# Side-chain replacements in a minibinder against FliJ

A methionine stood in the middle of the site on the flagellar protein FliJ, on a helical face that it shared with a tyrosine and a phenylalanine. An 82-residue minibinder was modelled against this face. All structures and binding changes described here were computed predictions, not laboratory observations.

Target sequence: MNVKSVQLVSDYFKARQQGKDAHATNDQTRLASIRNILIQGKMLRTDEMDYLQRKDSTLYNQAISLSMERQAYKDALQQSRSKADASYYKTFKLMQIAGQLKHGGSEEQLMRVNSIQEAHREFIRSSKYASLRSDGA

Starting binder sequence: MSELIKEFLPDLTKEEPQKQYDFQSKYLKEMGLEEIINLDDDETFLGAILITRKYAKKYGVDDETAFKMGLAKLLQMEKENN

The predicted pose of the binder on its target:
Amino acid sequence: MNVKSVQLVSDYFKARQQGKDAHATNDQTRLASIRNILIQGKMLRTDEMDYLQRKDSTLYNQAISLSMERQAYKDALQQSRSKADASYYKTFKLMQIAGQLKHGGSEEQLMRVNSIQEAHREFIRSSKYASLRSDGA
Amino acid sequence: MSELIKEFLPDLTKEEPQKQYDFQSKYLKEMGLEEIINLDDDETFLGAILITRKYAKKYGVDDETAFKMGLAKLLQMEKENN
């Protein structure tokens, strides 16, 4: 039995024997993992969205809003007439998000910024972007 | 300086991107926005230069003034005027 296997078994019995609410601990661990995915600007899988809908309606609604904003941004990027247009629109969008901050960044606005940046990276790798001319004139 | 910026803005002098980076990063830092508008990302910096030059042309002002005006307008800081 390797060290990780022994440690995992020990951690399990410790939580069970102490009578702690293992369900609450597991929920907090799973919610923290999902929150980290959103902070990284990544989309959630369907099972993660279903979990949020049951366990944290505030974060669920935030994830829905992020998904809608990301899709609207991707749709707007499809209207780019040049590679420079895409860069212009990215920075314009980031400045709009910044303008909705009163006193520095919040976790929600960081999620939004990172979501836009991830969507933009996906667009730059797309065949649509490759077909665009470089200059925006 | 990034190869991306040279590709999209070949008419810029070698010093212009560095000068824009310096004043843009200074003002973003003063406003607490450097993590949101990260100029070390080439796409973001290119966009910032393009926005700055567009505003400079529109209002007939230098690039530093144009960046301040553009940022202030988008941050909706004009609410202080109401």

Each variant was built from, and compared with, the reference: the best design so far, initially the starting binder.

## Helix 4 and the central methionine

The first variant was F67->L + L71->K, in binder helix 4, where F67 had grazed target M95 and L71 had rested against it. Predicted binding was greatly diminished. No reliable bound arrangement emerged. A charged lysine beside the nonpolar methionine was a plausible cause, but its effect could not be separated from the loss of the ring.

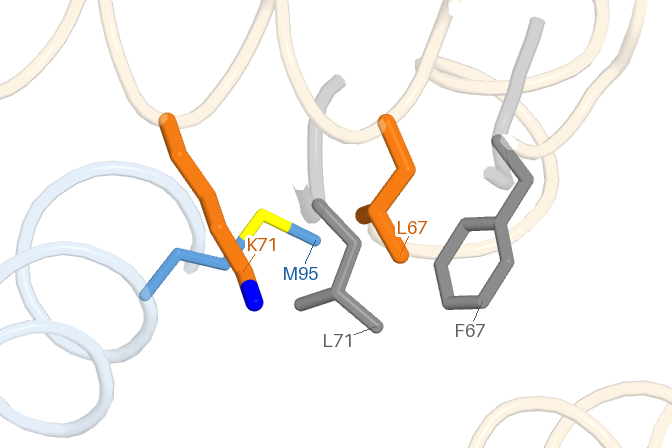
F67->L + L71->K near target M95, overlaid on the earlier pose, with old side chains gray, new ones orange and target residues blue. The close-ups each come from a single predicted structure, whose polar contacts are dashed; the text goes by what most predictions agree on, which may be fewer bonds.

L74->A shortened a helix 4 leucine that had lain against target F92 and M95. It yielded a binder expected to grip far less firmly than the reference. The complex could not be modelled with confidence, suggesting that the starting sequence relied on this leucine for its fit or fold.

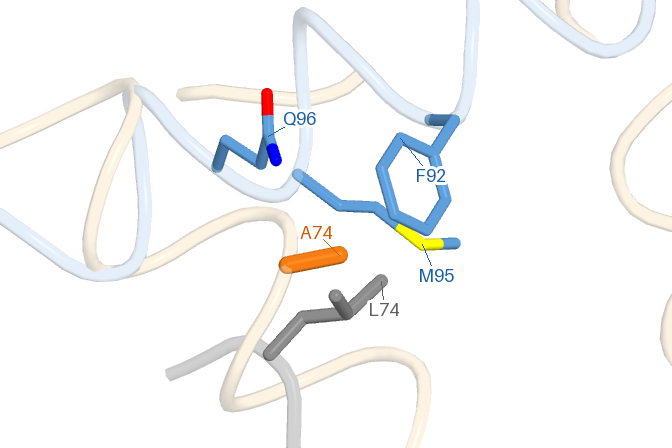
L74->A overlaid on the earlier pose, beside target F92, M95 and Q96.

## The loop and helix 3

L33->M replaced a binder loop residue that had touched target A98. Taken alone, the variant was predicted to bind about as tightly as the reference, and it was not kept. Methionine still met A98, while small shifts elsewhere included a new hydrogen bond from binder E43 to target Y129. Either nonpolar side chain seemed able to cover the small alanine.

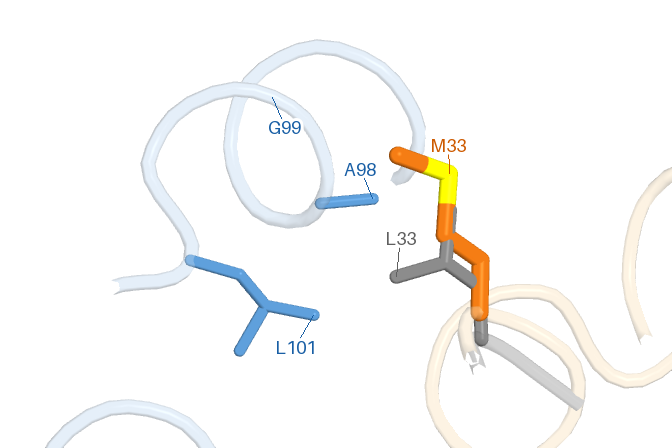
L33->M with target A98, G99 and L101.

T44->L changed a helix 3 threonine that had made a backbone hydrogen bond to target T91 and touched L94. Versus the reference, it bound far worse in the prediction. Leucine kept both interactions and reached target K90, while binder L75 lost touch with target A98. These contacts did not explain so large a decline.

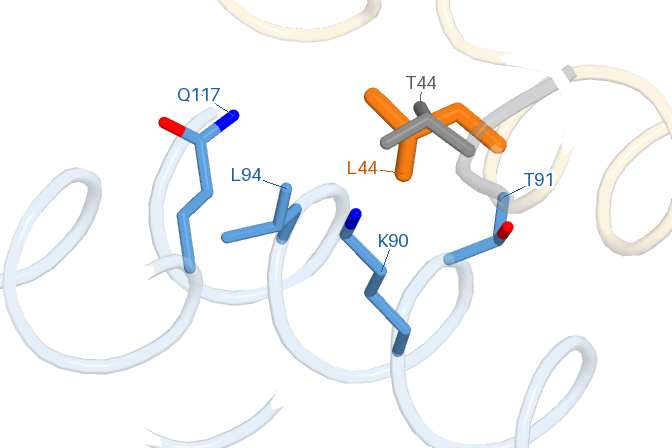
T44->L among target K90, T91, L94 and Q117.

L50->Q + L75->Q exchanged two leucines for glutamines. L50 in helix 3 had contacted target A84 and Y88, and L75 in helix 4 had contacted target A98 and G99. The variant gave a predicted affinity gain and became the reference, carrying both replacements forward.

Q50 stayed against A84 and Y88 and added hydrogen bonds to the A84 backbone and to target S87, whereas Q75 only brushed G99. Binder E43 moved its S87 hydrogen bond to that residue's backbone. Glutamine can pack with its methylene groups while bonding through its amide, which probably suited the partly polar patch facing position 50, although neither replacement was tested alone.

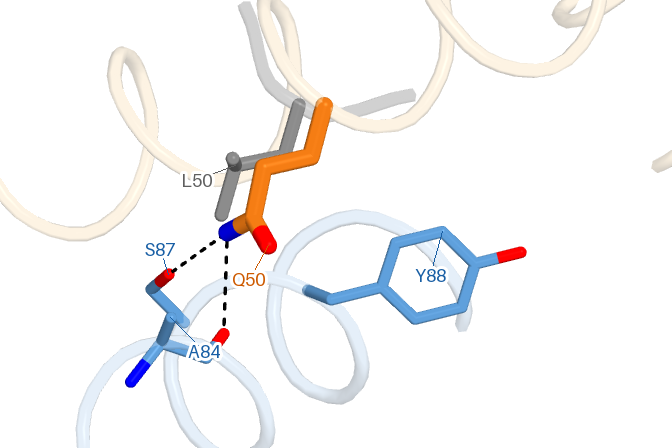
L50->Q with target A84, S87 and Y88.

E43->D shortened a helix 3 glutamate that had hydrogen-bonded to target H120 and the S87 backbone and lain alongside K90 and I124. The computed outcome for binding was essentially no change, and glutamate stayed. Aspartate bonded to S87 and H120 but gave up the packing, and binder Q50 lost its bond to S87. The shorter acid apparently preserved enough of the polar pairing in this setting.

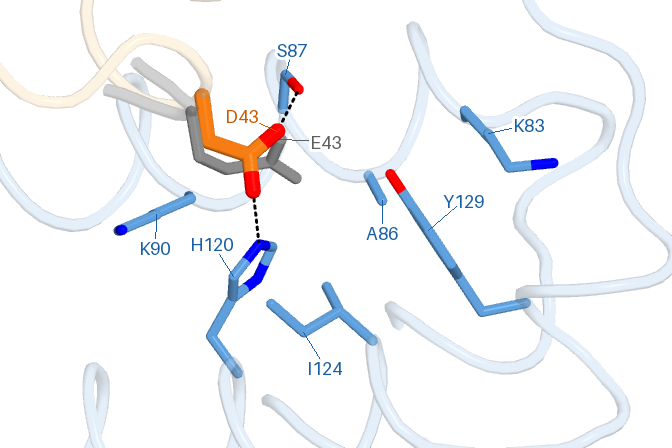
E43->D with target residues including S87, K90, H120 and I124.

D41->Q + T44->N altered the loop aspartate that had formed a salt bridge with target K90 and the helix 3 threonine with its backbone bond to target T91. Modelled binding was sharply diminished. The binder's placement was too uncertain to assign contacts. Neutral glutamine could not supply the charge pair, and asparagine may have fitted poorly, so either could have contributed.

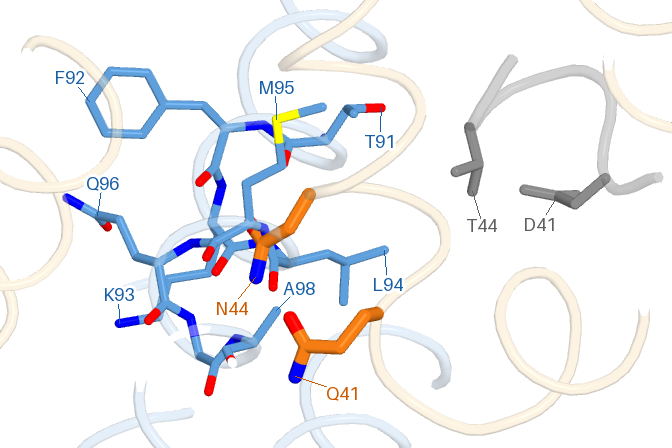
D41->Q + T44->N overlaid on the earlier pose, near target T91, L94 and M95.

## The nonpolar stretch and its flanks

M31->D + L74->A combined a replacement in helix 2, where M31 had made no lasting target contact, with shortening of the leucine facing target F92 and M95. The resulting binder was predicted to hold the target much less firmly than the reference. No dependable complex was obtained. Aspartate is a poor helix former and might have disturbed the binder's own fold, though this pair alone could not locate the cause.

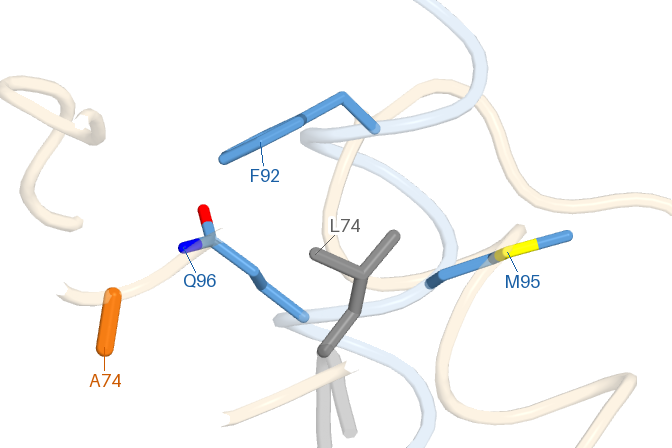
L74->A from the paired variant, overlaid on the earlier pose beside target F92, M95 and Q96.

A48->R placed a long, charged side chain in helix 3, where alanine had only just reached target T91. On its own, it was expected to bind far less tightly than the reference. Its position on the target was unresolved. There was probably too little room for arginine, or too little access to water for its charge.

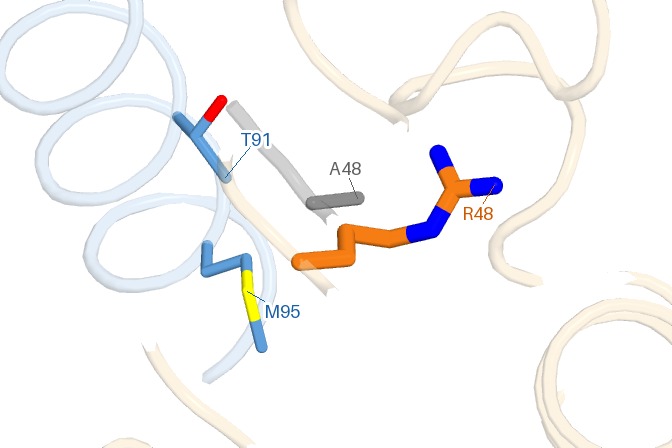
A48->R with target T91 and M95.

E7->K + I36->W reversed the charge of a helix 1 residue that had hydrogen-bonded to target S134 and enlarged a loop residue nestled against target A98, L101 and V113. Against the reference, predicted binding was far worse. No trustworthy contacts could be read. Tryptophan may have crowded the nonpolar patch, but the charge reversal could also have mattered.

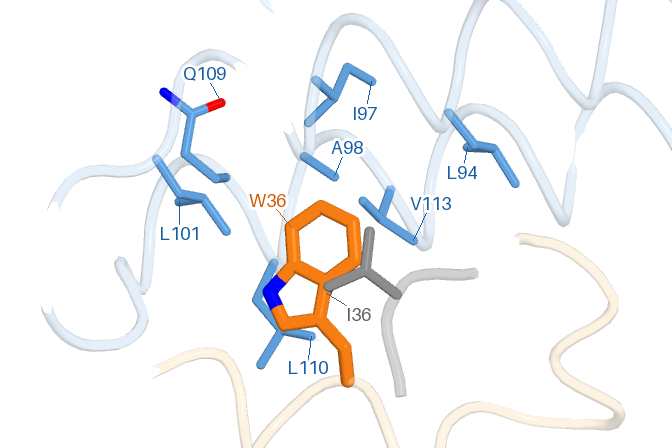
I36->W with target residues including L94, A98, L101 and V113.

E43->D + L74->A shortened both the glutamate bonded to target S87 and H120 and the leucine against target F92 and M95. The variant showed a large loss of predicted affinity. It had no convincing docked arrangement. Since E43->D alone had been tolerated, the loss presumably involved alanine at 74 or an interaction between the replacements.

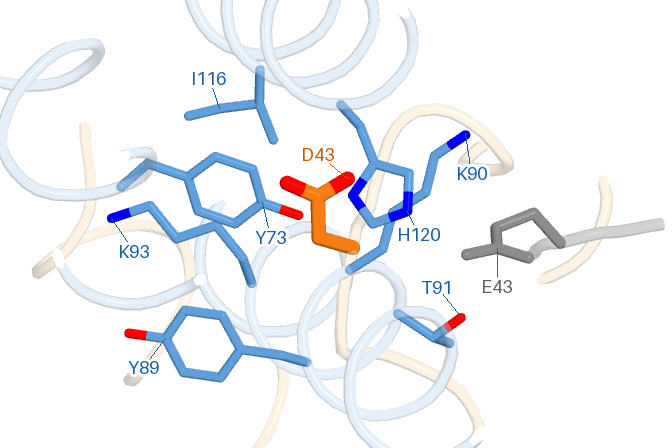
E43->D overlaid on the earlier pose, near target K90, T91 and H120.

I36->Y + L46->T changed the loop isoleucine facing target A98, L101 and V113 and the helix 3 leucine touching target S87. The outcome was a steep decline in computed binding. The binding geometry remained uncertain. As with tryptophan, an aromatic ring at 36 may have been too bulky, but neither ring was tested alone, and threonine could have weakened helix 3.

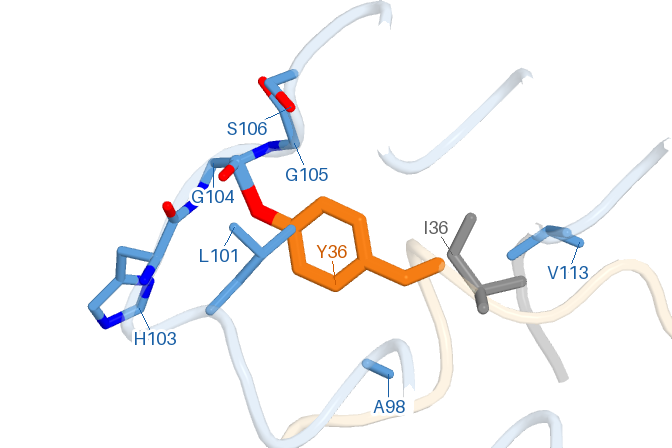
I36->Y with target residues including A98, L101 and V113.

F8->I + E43->D replaced the helix 1 phenylalanine lying against target K83, A84 and S134, together with the glutamate bonded to target S87 and H120. Predicted binding was roughly preserved, and the reference stood. I8 kept the same partners, while D43 bonded only to S87 and binder Q50 lost its S87 bond. The result resembled E43->D alone, suggesting that position 8 could do its job without a ring.

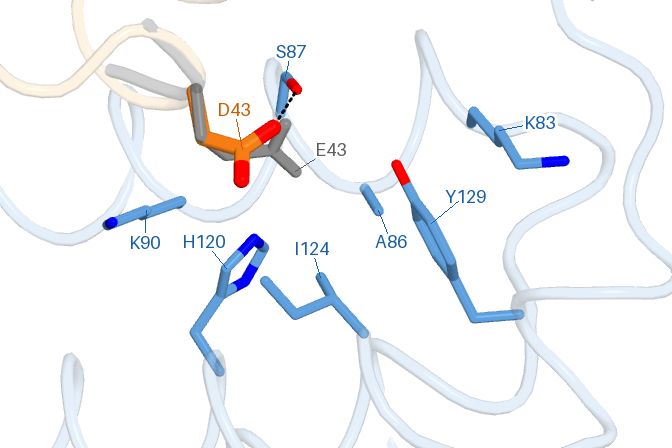
E43->D from the paired variant, with target residues including K83, S87 and H120.

I37->F enlarged a loop residue that had leaned on target M95. It yielded a binder with a far weaker predicted grip than the reference. The model could not place it reliably. Both side chains were nonpolar, so shape was the likelier problem, with a rigid ring fitting poorly where a compact, branched chain had sat.

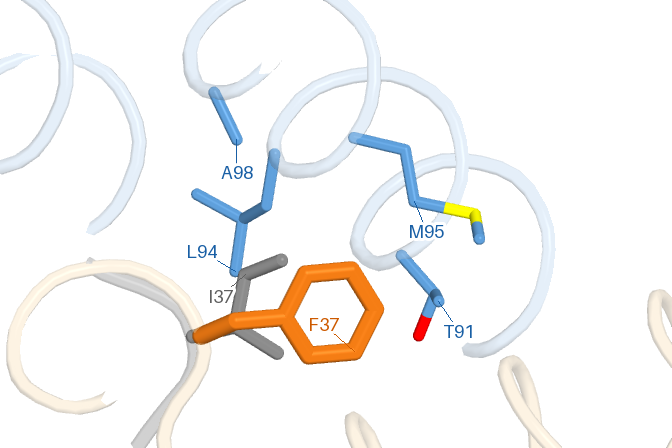
I37->F with target T91, L94, M95 and A98.

## The C-terminal part of helix 4

Q75->I + E78->Y replaced two polar helix 4 residues, of which Q75 had skimmed target G99 and E78 had contacted target Q100. Together they were expected to make binding far less tight than in the reference. I75 settled against G99 and Y78 against G99 and Q100, while binder E43 lost its contacts with target S87. The added local packing evidently did not ensure a better design, and the contacts did not clearly account for the size of the loss.

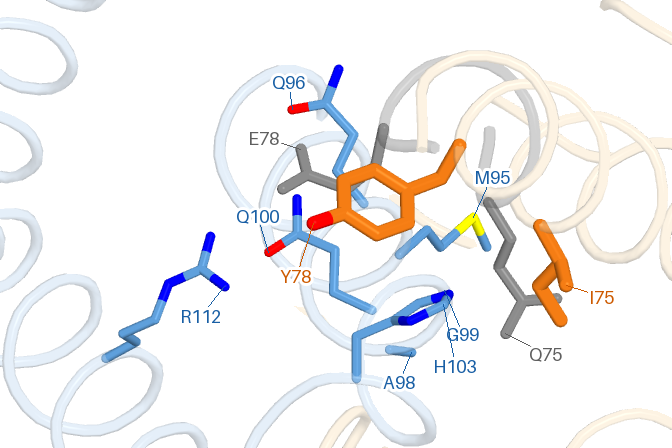
Q75->I + E78->Y with target residues including Q96, G99, Q100 and R112.

L74->A was next made alone in the reference carrying Q50 and Q75, where the leucine still met target F92 and M95. Versus that reference, it was predicted to bind better, and it was carried forward. A74 touched F92, M95 and also Q96. Binder I37 regained target L94, and E43 lost its bond to the target S87 backbone.

The smaller residue may have let helix 4 sit closer, but only in this sequence context. The same replacement had fared far worse in the starting binder, and also when joined by M31->D or E43->D. The contacts did not explain that dependence.

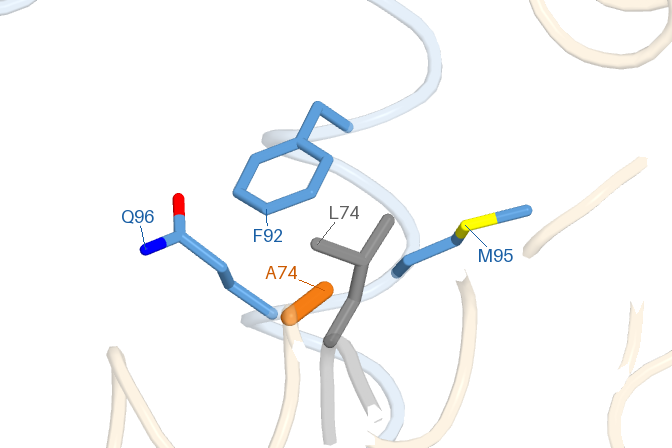
L74->A with target F92, M95 and Q96.

## Helix 1 and the polar edge

F8->Y + E43->W added a hydroxyl to the ring facing target K83, A84 and S134 and replaced the glutamate that had touched target S87 and bonded to H120. The variant gave a large predicted affinity loss. No credible bound structure resulted. Trading a carboxylate for a bulky indole may have disrupted the polar pairing, though the tyrosine's share was unknown.

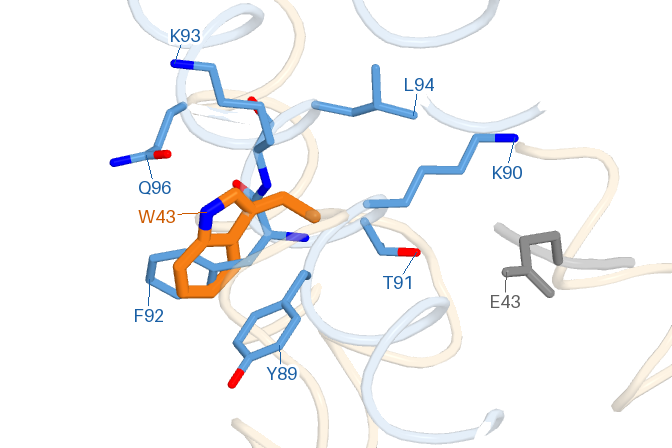
E43->W overlaid on the earlier pose, near target K90, T91 and L94.

## The whole interface

The best design carried L50->Q + L74->A + L75->Q. It was predicted to bind far better than the start, and its interface was modelled with confidence.

Final binder sequence: MSELIKEFLPDLTKEEPQKQYDFQSKYLKEMGLEEIINLDDDETFLGAIQITRKYAKKYGVDDETAFKMGLAKAQQMEKENN

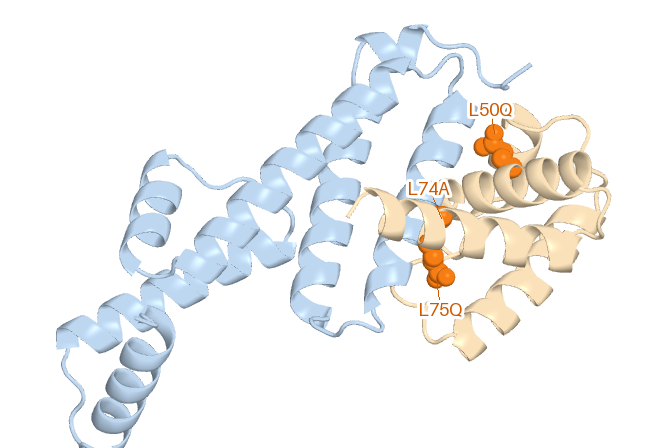
The final complex, with the target pale blue, the binder pale orange and the side chains that differ from the start as orange spheres.

The predictions favored a closely fitted nonpolar center. Binder I37, I51, F67, L71 and A74 surrounded target M95, with I51, A74 and M77 also covering F92. In the loop, leucine or methionine served at 33 against target A98, and I36 extended the cover to L101 and V113. Alanine at 74 was favored only alongside Q50 and Q75, with M31 and E43 retained.

Around that center, the favored designs placed binder D41 against target K90, E43 against H120, Q50 against A84 and S87, K54 against Y88 and E7 against S134. The final design also paired E78 with target R112. Position 8 accepted phenylalanine or, in the one setting tried, isoleucine.

The predictions argued against phenylalanine at 37, leucine at 44 and arginine at 48. Less certainly, because the evidence came from paired replacements, they disfavored aromatic rings at 36, 43 and 78, lysine at 71 and loss of the acid at 41. They also favored checking each combination afresh, since replacements tolerated separately could fare badly together.